Interviewer: The target is tellurite methyltransferase: MSCADLPPSPWITRFAPLMRTLDPSDGRPRRALDVACGRGRHVRWLLAQGYQVTAVDRDAQALAALPAAHPHLTPIEADIENGPWPLPGKRFDVVVVTNYLWRPLLPTLVASVAPGGVLLYETFAQGNETVGRPARADFLLAPGELLRACEGLRVVAYEDGFLDAPARFVQRIAAVRELPHDPLAPPRYPL

The starting binder is a nanobody, numbered sequentially: QVQLVETGGGLVQTGGSLRLSCKASGRTSSIKAMGWFRQAPGKERDFVAKIISAIGSTTYADSVKGRFTISRDNASNMVYLLMNNLKPEDTAVYYCAASHIIRIGSTSPRDFDYWGQGTQVTVSS

Structure prediction before any mutation:
Amino acid sequence: MSCADLPPSPWITRFAPLMRTLDPSDGRPRRALDVACGRGRHVRWLLAQGYQVTAVDRDAQALAALPAAHPHLTPIEADIENGPWPLPGKRFDVVVVTNYLWRPLLPTLVASVAPGGVLLYETFAQGNETVGRPARADFLLAPGELLRACEGLRVVAYEDGFLDAPARFVQRIAAVRELPHDPLAPPRYPL
Amino acid sequence: QVQLVETGGGLVQTGGSLRLSCKASGRTSSIKAMGWFRQAPGKERDFVAKIISAIGSTTYADSVKGRFTISRDNASNMVYLLMNNLKPEDTAVYYCAASHIIRIGSTSPRDFDYWGQGTQVTVSS
């Protein structure tokens, strides 16, 4: 079975309606960032949703699995833990992070969300050391950590708990950088 | 299917200037980075400069920093290398290169997918 064919996380795909609600009203191209994209399960899904996708990973072989020479895909090989952030000042309508944690980068990831954009983040949490890997605290979110990282964003959905099949502790969030709105016409963010 | 064609090489005196040009044709929308390499006789291809328009970045080899300038005209799919204050050690065949993956911190020829045929630059004393 090919790893390149892994499905996107149900957490990410759950928010496709939210992403459509947040589409720019001026019809400009929609931009997505997939951080630590691996072999591209979310890259392929985002491309299929009509996004221009920037995909970042340190693993050259993982990036080689991405759609070759795709006009709407910008693959970037970078070591974002030991080198500079490759996208200073760039903002995205959707920022996707799964199965990745480098705490010094959290403020940068949040800042990469464009006005009216969304951060979709899911990774392993404290407790996972009792059921599998990753087990090191460096790779495990502390309770509430994504809520604190997303201070200043509107949290639409947040979960911090346990999933079976396979057994894992996860923390995950969908958080929007809100545009100004009329208080008599609040945004209706789908769940 | 990207083709790269270099022009602008030639013979120049020490301290002189040349501008190399590289025209990209074919599926140019897939090009994410372009650069220049050079190869002196008996040496491996050495990195000179690269430009990554998508992230607004240029990178130069230490030996050319301050003397060479890379630039890109996206409308014409042209990349230029302006070489000032040329020295005899700059004598080489200069190659235009392009890639569909941006590689931060890497300046290896292996990071580039497409290559031109090269243009000779000779700097005389």

Where does it sit?

Designer: Its CDR3 pairs backbone to backbone with the target strand running from Leu73 to Ala78, while CDR1 and CDR2 approach neighbouring loops. All structures and binding outcomes here are computed, not measured. Each step is compared with the parent sequence, the best design so far.

Interviewer: First come H100R, I102L and R103Q in CDR3. His100 rests on target Ala69, Ile102 pairs with the strand and packs on its Ile76, and Arg103 salt-bridges its Glu77. How does binding change?

Designer: Predicted binding erodes sharply, with no reliable pose. Losing the salt bridge may contribute.

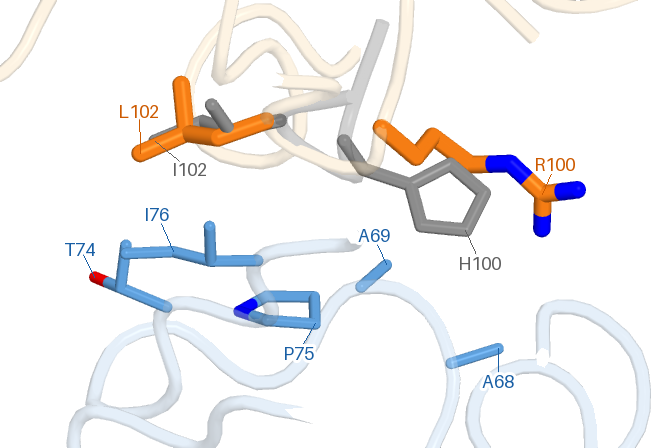
I102L and H100R near target Ala69 and Ile76, with old side chains gray, new ones orange and target residues blue. The close-ups each come from a single predicted structure, whose polar contacts are dashed; some don't hold up in repeat predictions, and the text doesn't count them.

Interviewer: Next, S29Y, I55V and I104K. Ser29 grazes target Pro71, Ile55 skims the target's Pro86 loop, and Ile104 packs on target Ile76, Ala78 and Pro86. True or false: affinity rises.

Designer: False; predicted affinity plunges, and placement is uncertain. Lysine probably suits that nonpolar patch poorly.

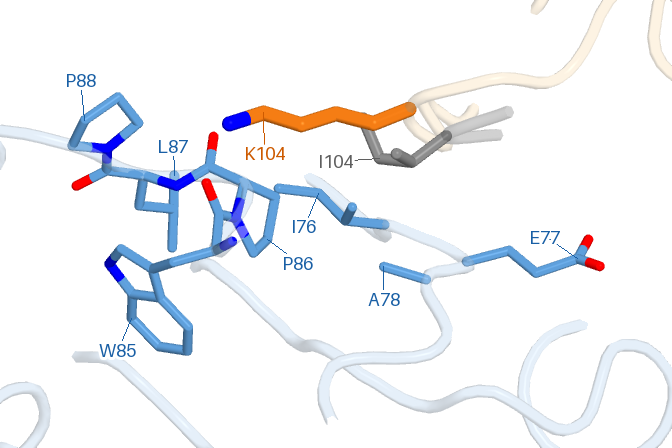
I104K laid onto the parent's pose, near target Ile76, Ala78 and Pro86.

Interviewer: Take S29K, S30Y and I101M. Besides Ser29's light touch, Ser30 meets target Ala69 and Ile101 meets target Pro75. Beneficial, detrimental or neutral?

Designer: Detrimental, in the prediction. Lys29 still only grazes, Tyr30 adds target Pro71, and Met101 reaches target Leu63. These added contacts don't explain the decline.

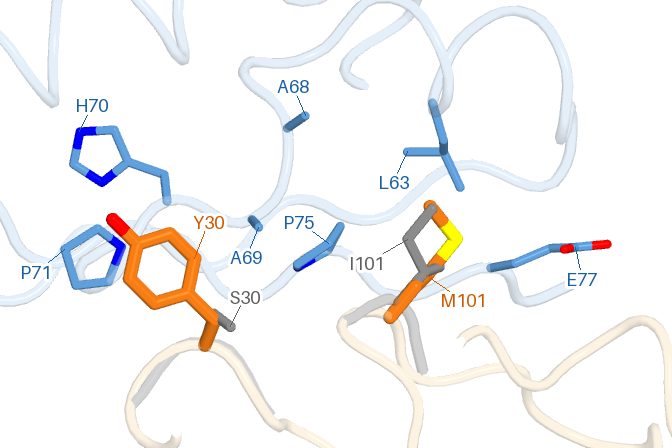
I101M and S30Y near target Leu63, Ala69, Pro71 and Pro75.

Interviewer: S30R, I55P and I102A alter the contacts with target Ala69, the Pro86 loop and Ile76. Worse or better?

Designer: Far worse, by prediction, without a trustworthy pose. Alanine may be too small to cover target Ile76.

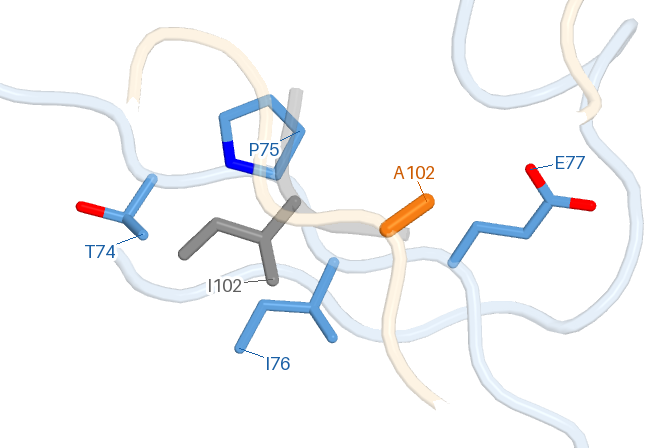
I102A beside target Pro75, Ile76 and Glu77.

Interviewer: Now K32R, A54N and I102V. Lys32 in CDR1 hydrogen-bonds to target Leu73's backbone, Ala54 in CDR2 brushes target Lys90, and Ile102 lies along the strand. Claim: this beats the parent sequence.

Designer: Disagree; it is expected to bind far worse. With no dependable pose, the cause is unclear.

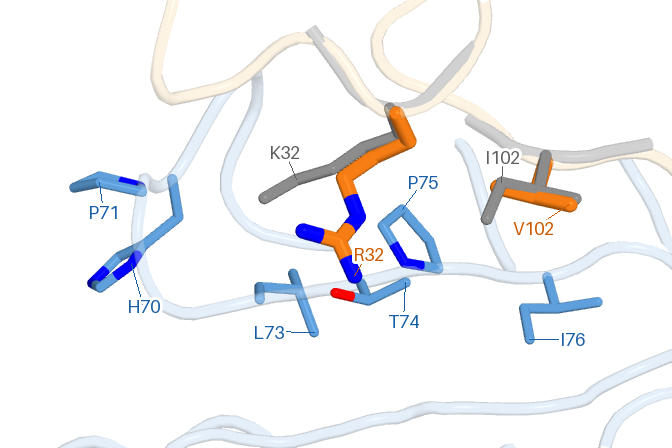
K32R and I102V laid onto the parent's pose, near target Leu73 and Ile76.

Interviewer: Characterise K32M with R103Y, replacing the partners of target Leu73 and Glu77.

Designer: Severely impaired predicted binding, and no settled pose. Methionine's side chain cannot donate the hydrogen bond, and tyrosine cannot form the salt bridge; either loss could matter.

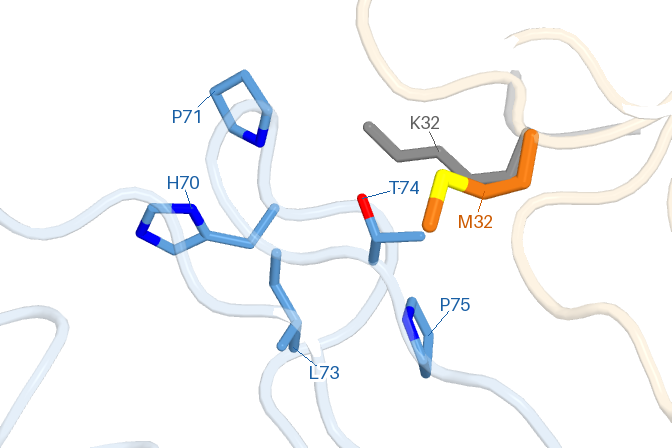
K32M laid onto the parent's pose, near target Leu73 and Thr74.

Interviewer: What do S30L, I102D and R103I do? The old residues touch target Ala69, Ile76 and Glu77.

Designer: They greatly erode modelled binding, leaving the pose uncertain. Adding a negative charge and removing a positive one near target Glu77 is plausibly unfavourable.

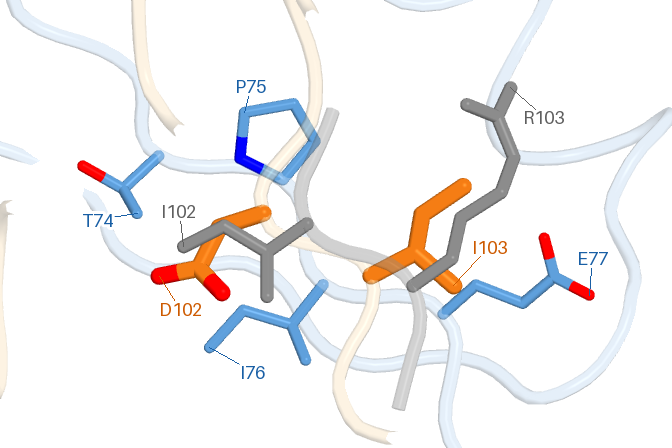
I102D and R103I laid onto the parent's pose, near target Ile76 and Glu77.

Interviewer: True or false: K32R, A54L and I55W raise affinity. They alter the bond to target Leu73 and CDR2's light contacts around target Lys90.

Designer: False; computed affinity drops steeply, with no convincing pose. Tryptophan might be too bulky there.

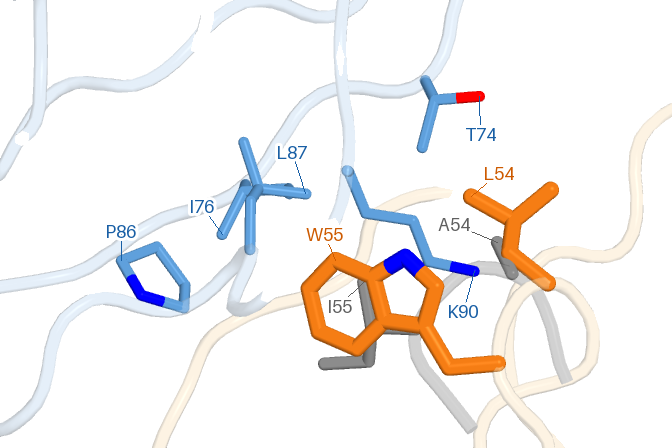
I55W and A54L laid onto the parent's pose, near target Pro86, Leu87 and Lys90.

Interviewer: Label I101Y, I102V and I104H, replacing isoleucines that lie against target Pro75, Ile76 and Pro86.

Designer: Strongly detrimental, as predicted, and placement is unreliable. More polar rings may fit this surface badly.

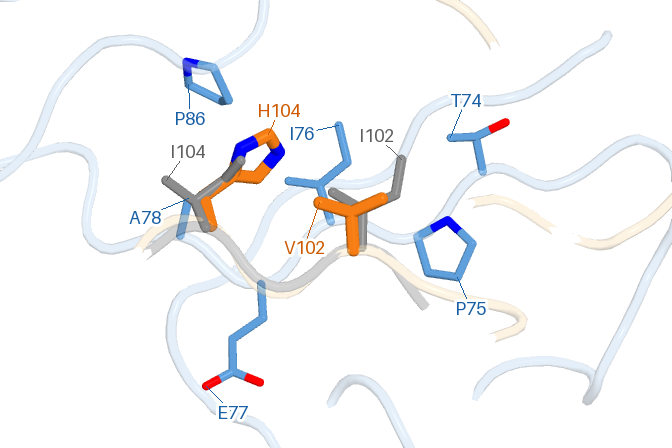
I104H and I102V laid onto the parent's pose, near target Ile76, Ala78 and Pro86.

Interviewer: Consider K32R with A54F. Lys32 bonds to target Leu73, and Ala54 hardly reaches target Lys90. Worse or better?

Designer: Better, the prediction says, so this becomes the parent sequence. Arg32 hydrogen-bonds to the backbones of target Pro71 and Leu73, and both bonds to and packs against target Thr74. Phe54 lies on target Thr74 and Leu87, its backbone bonding to Lys90, though binder Ile104 loses target Ile76. Arginine's extra donors and the ring's broad surface plausibly help, but K32R also appears in two much poorer variants, so it cannot take the credit alone.

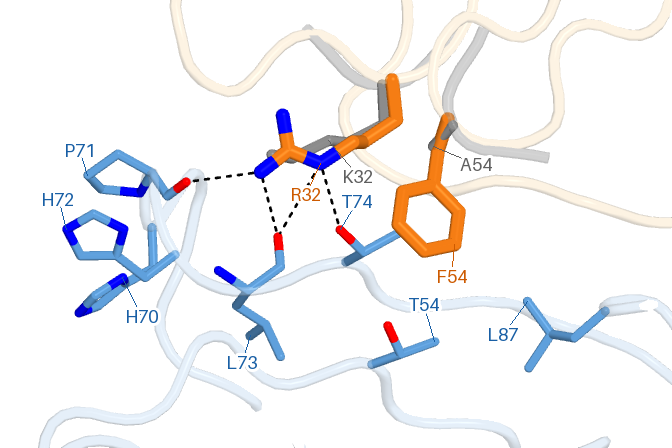
K32R and A54F near target Pro71, Leu73, Thr74 and Leu87.

Interviewer: Then I31L, I55L and D111V. Ile31 in CDR1 and Asp111 in CDR3 have no steady target contact, and Ile55 now just brushes target Pro86. Claim: this binds better.

Designer: Agree; far better in the model, and all three mutations are carried forward. Leu31 and Val111 still make no steady contact, while Leu55 skims target Pro86, Leu87 and Lys90. Elsewhere, Phe54 gains packing on target Thr54 and Lys90, and Ile101 on target Leu63. The loops may settle differently, but direct contacts hardly explain the gain.

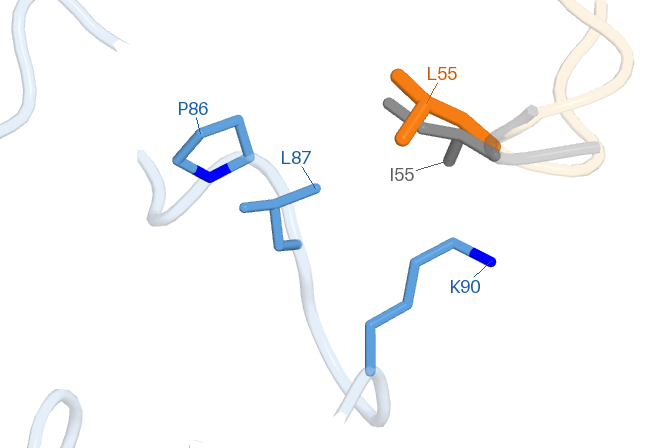
I55L near target Pro86, Leu87 and Lys90.

Interviewer: Characterise F54Y, I101L and I104N. Phe54 packs on target Thr54, Thr74 and Lys90, Ile101 on target Leu63 and Pro75, and Ile104 on target Ile76, Ala78 and Pro86.

Designer: Heavily impaired predicted binding. Tyr54 trades packing on target Thr54 for a hydrogen bond, and Leu101 shifts from target Leu63 toward Ile76 and Glu77. Asn104 loses target Ile76 but bonds to target Pro84's backbone. The new hydrogen bonds apparently don't repay the lost packing.

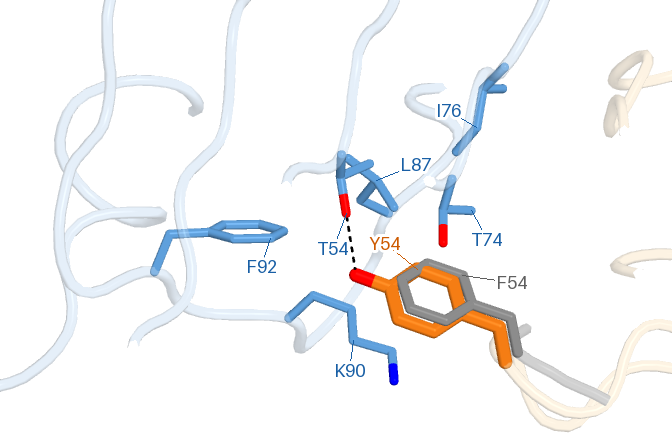
F54Y near target Thr54, Thr74 and Lys90.

Interviewer: How do S30G, I102V and R103K change binding? Ser30 now hydrogen-bonds to target Ala69's backbone, while Ile102 and Arg103 hold the strand.

Designer: Predicted binding erodes badly. Val102 and Lys103 keep their predecessors' contacts, but Gly30 loses the hydrogen bond, and Phe54 lets go of target Thr54 and Lys90. The cost may lie in those neighbouring loops.

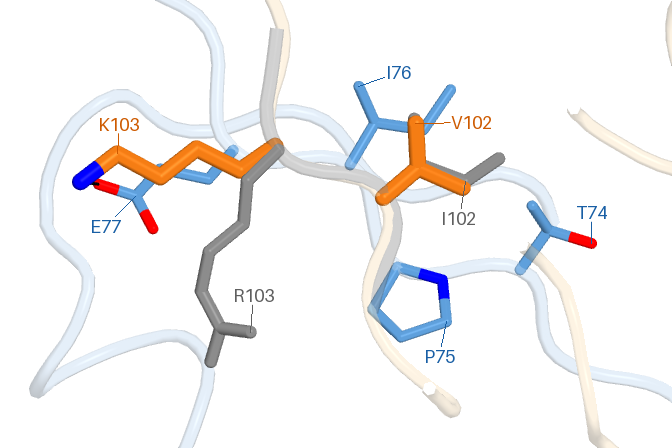
I102V and R103K beside target Pro75, Ile76 and Glu77.

Interviewer: True or false: R32G and H100M boost affinity. Arg32 bonds to target Pro71, Leu73 and Thr74, and His100 rests on target Ala69.

Designer: False; expected affinity falls a long way, and no clear pose emerges. Glycine removes arginine's whole hydrogen-bond network, a likely cause.

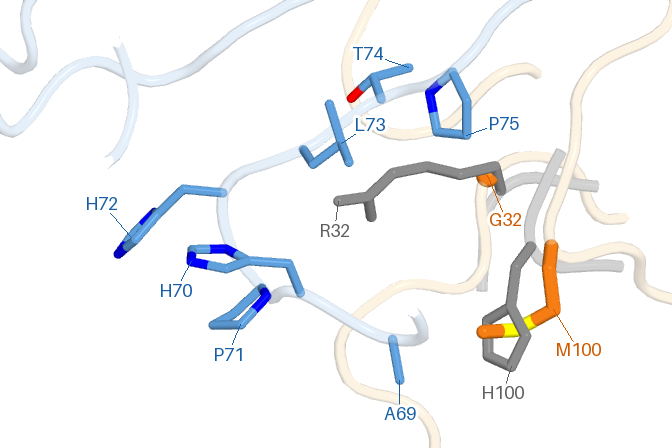
R32G and H100M near target Ala69, Pro71, Leu73 and Thr74.

Interviewer: Label L55A, I102G and I104F. Leu55 skims the target's Pro86 loop, and both isoleucines pair with its strand and cover its Ile76.

Designer: Very detrimental, computationally, with doubtful placement. Glycine may loosen the strand pairing, and phenylalanine may crowd the patch.

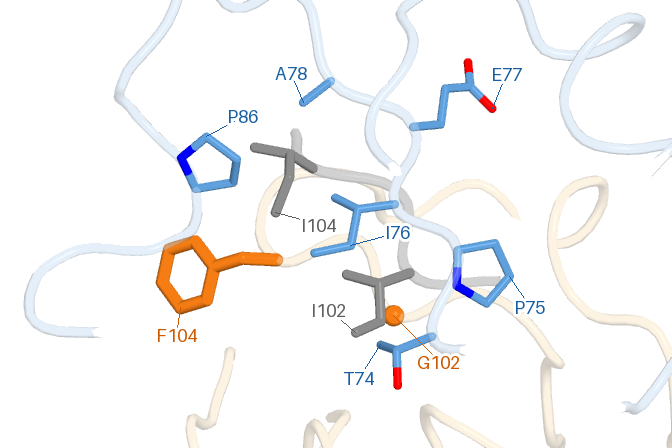
I104F and I102G laid onto the parent's pose, near target Ile76, Glu77 and Pro86.

Interviewer: S30V and I102M change the residues on target Ala69 and Ile76. Worse or better?

Designer: Much worse, according to the prediction. Met102 keeps the strand contacts. Val30 adds target Pro71 but loses the bond to target Ala69, which binder Arg27 picks up. Phe54 loses target Thr54 and Thr74, and Ile101 loses target Leu63, suggesting a subtly shifted fit.

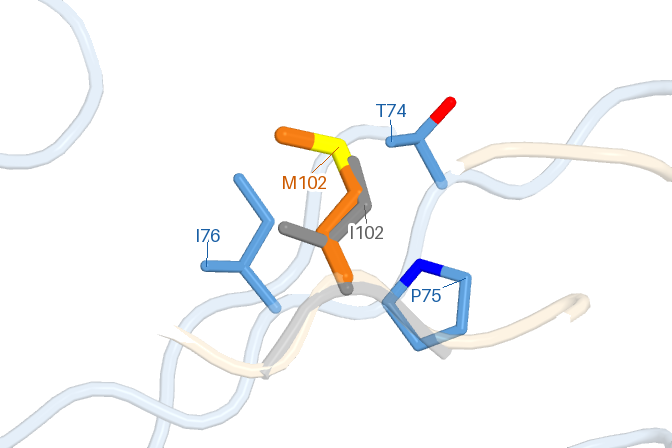
I102M beside target Thr74, Pro75 and Ile76.

Interviewer: Which design comes out best?

Designer: The one carrying I31L, K32R, A54F, I55L and D111V, with a confidently modelled interface and far better predicted binding than the start: QVQLVETGGGLVQTGGSLRLSCKASGRTSSLRAMGWFRQAPGKERDFVAKIISFLGSTTYADSVKGRFTISRDNASNMVYLLMNNLKPEDTAVYYCAASHIIRIGSTSPRVFDYWGQGTQVTVSS

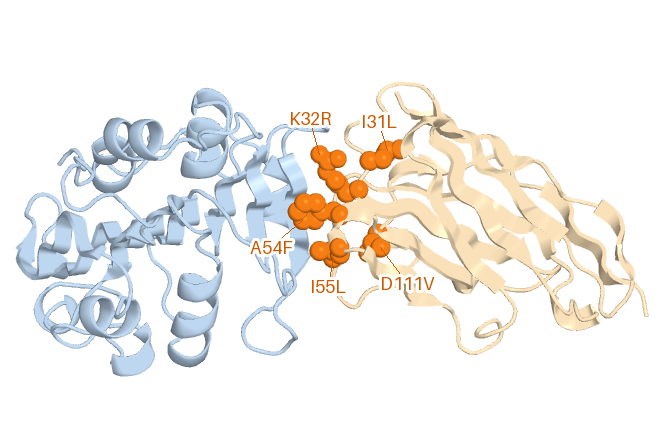
The final complex, target pale blue and binder pale orange, with changed side chains as orange spheres.

Interviewer: What does this target want from a binder?

Designer: The predictions favor an intact CDR3 along the target strand: isoleucines at 101, 102 and 104 for nonpolar packing and backbone pairing, Arg103 opposite target Glu77, and His100 on target Ala69. In CDR1 they favor a small hydrogen-bonding serine at 30 and arginine's multiple donors at 32. In CDR2 they favor a nonpolar ring at 54, over target Thr54 and Thr74, and Leu55, which arrives together with Leu31 and Val111.

They disfavor polar or charged replacements for those isoleucines, removing the positive charge at 32 or 103, and even conservative CDR3 swaps. Every step combines mutations, though, so each single-position preference remains an inference.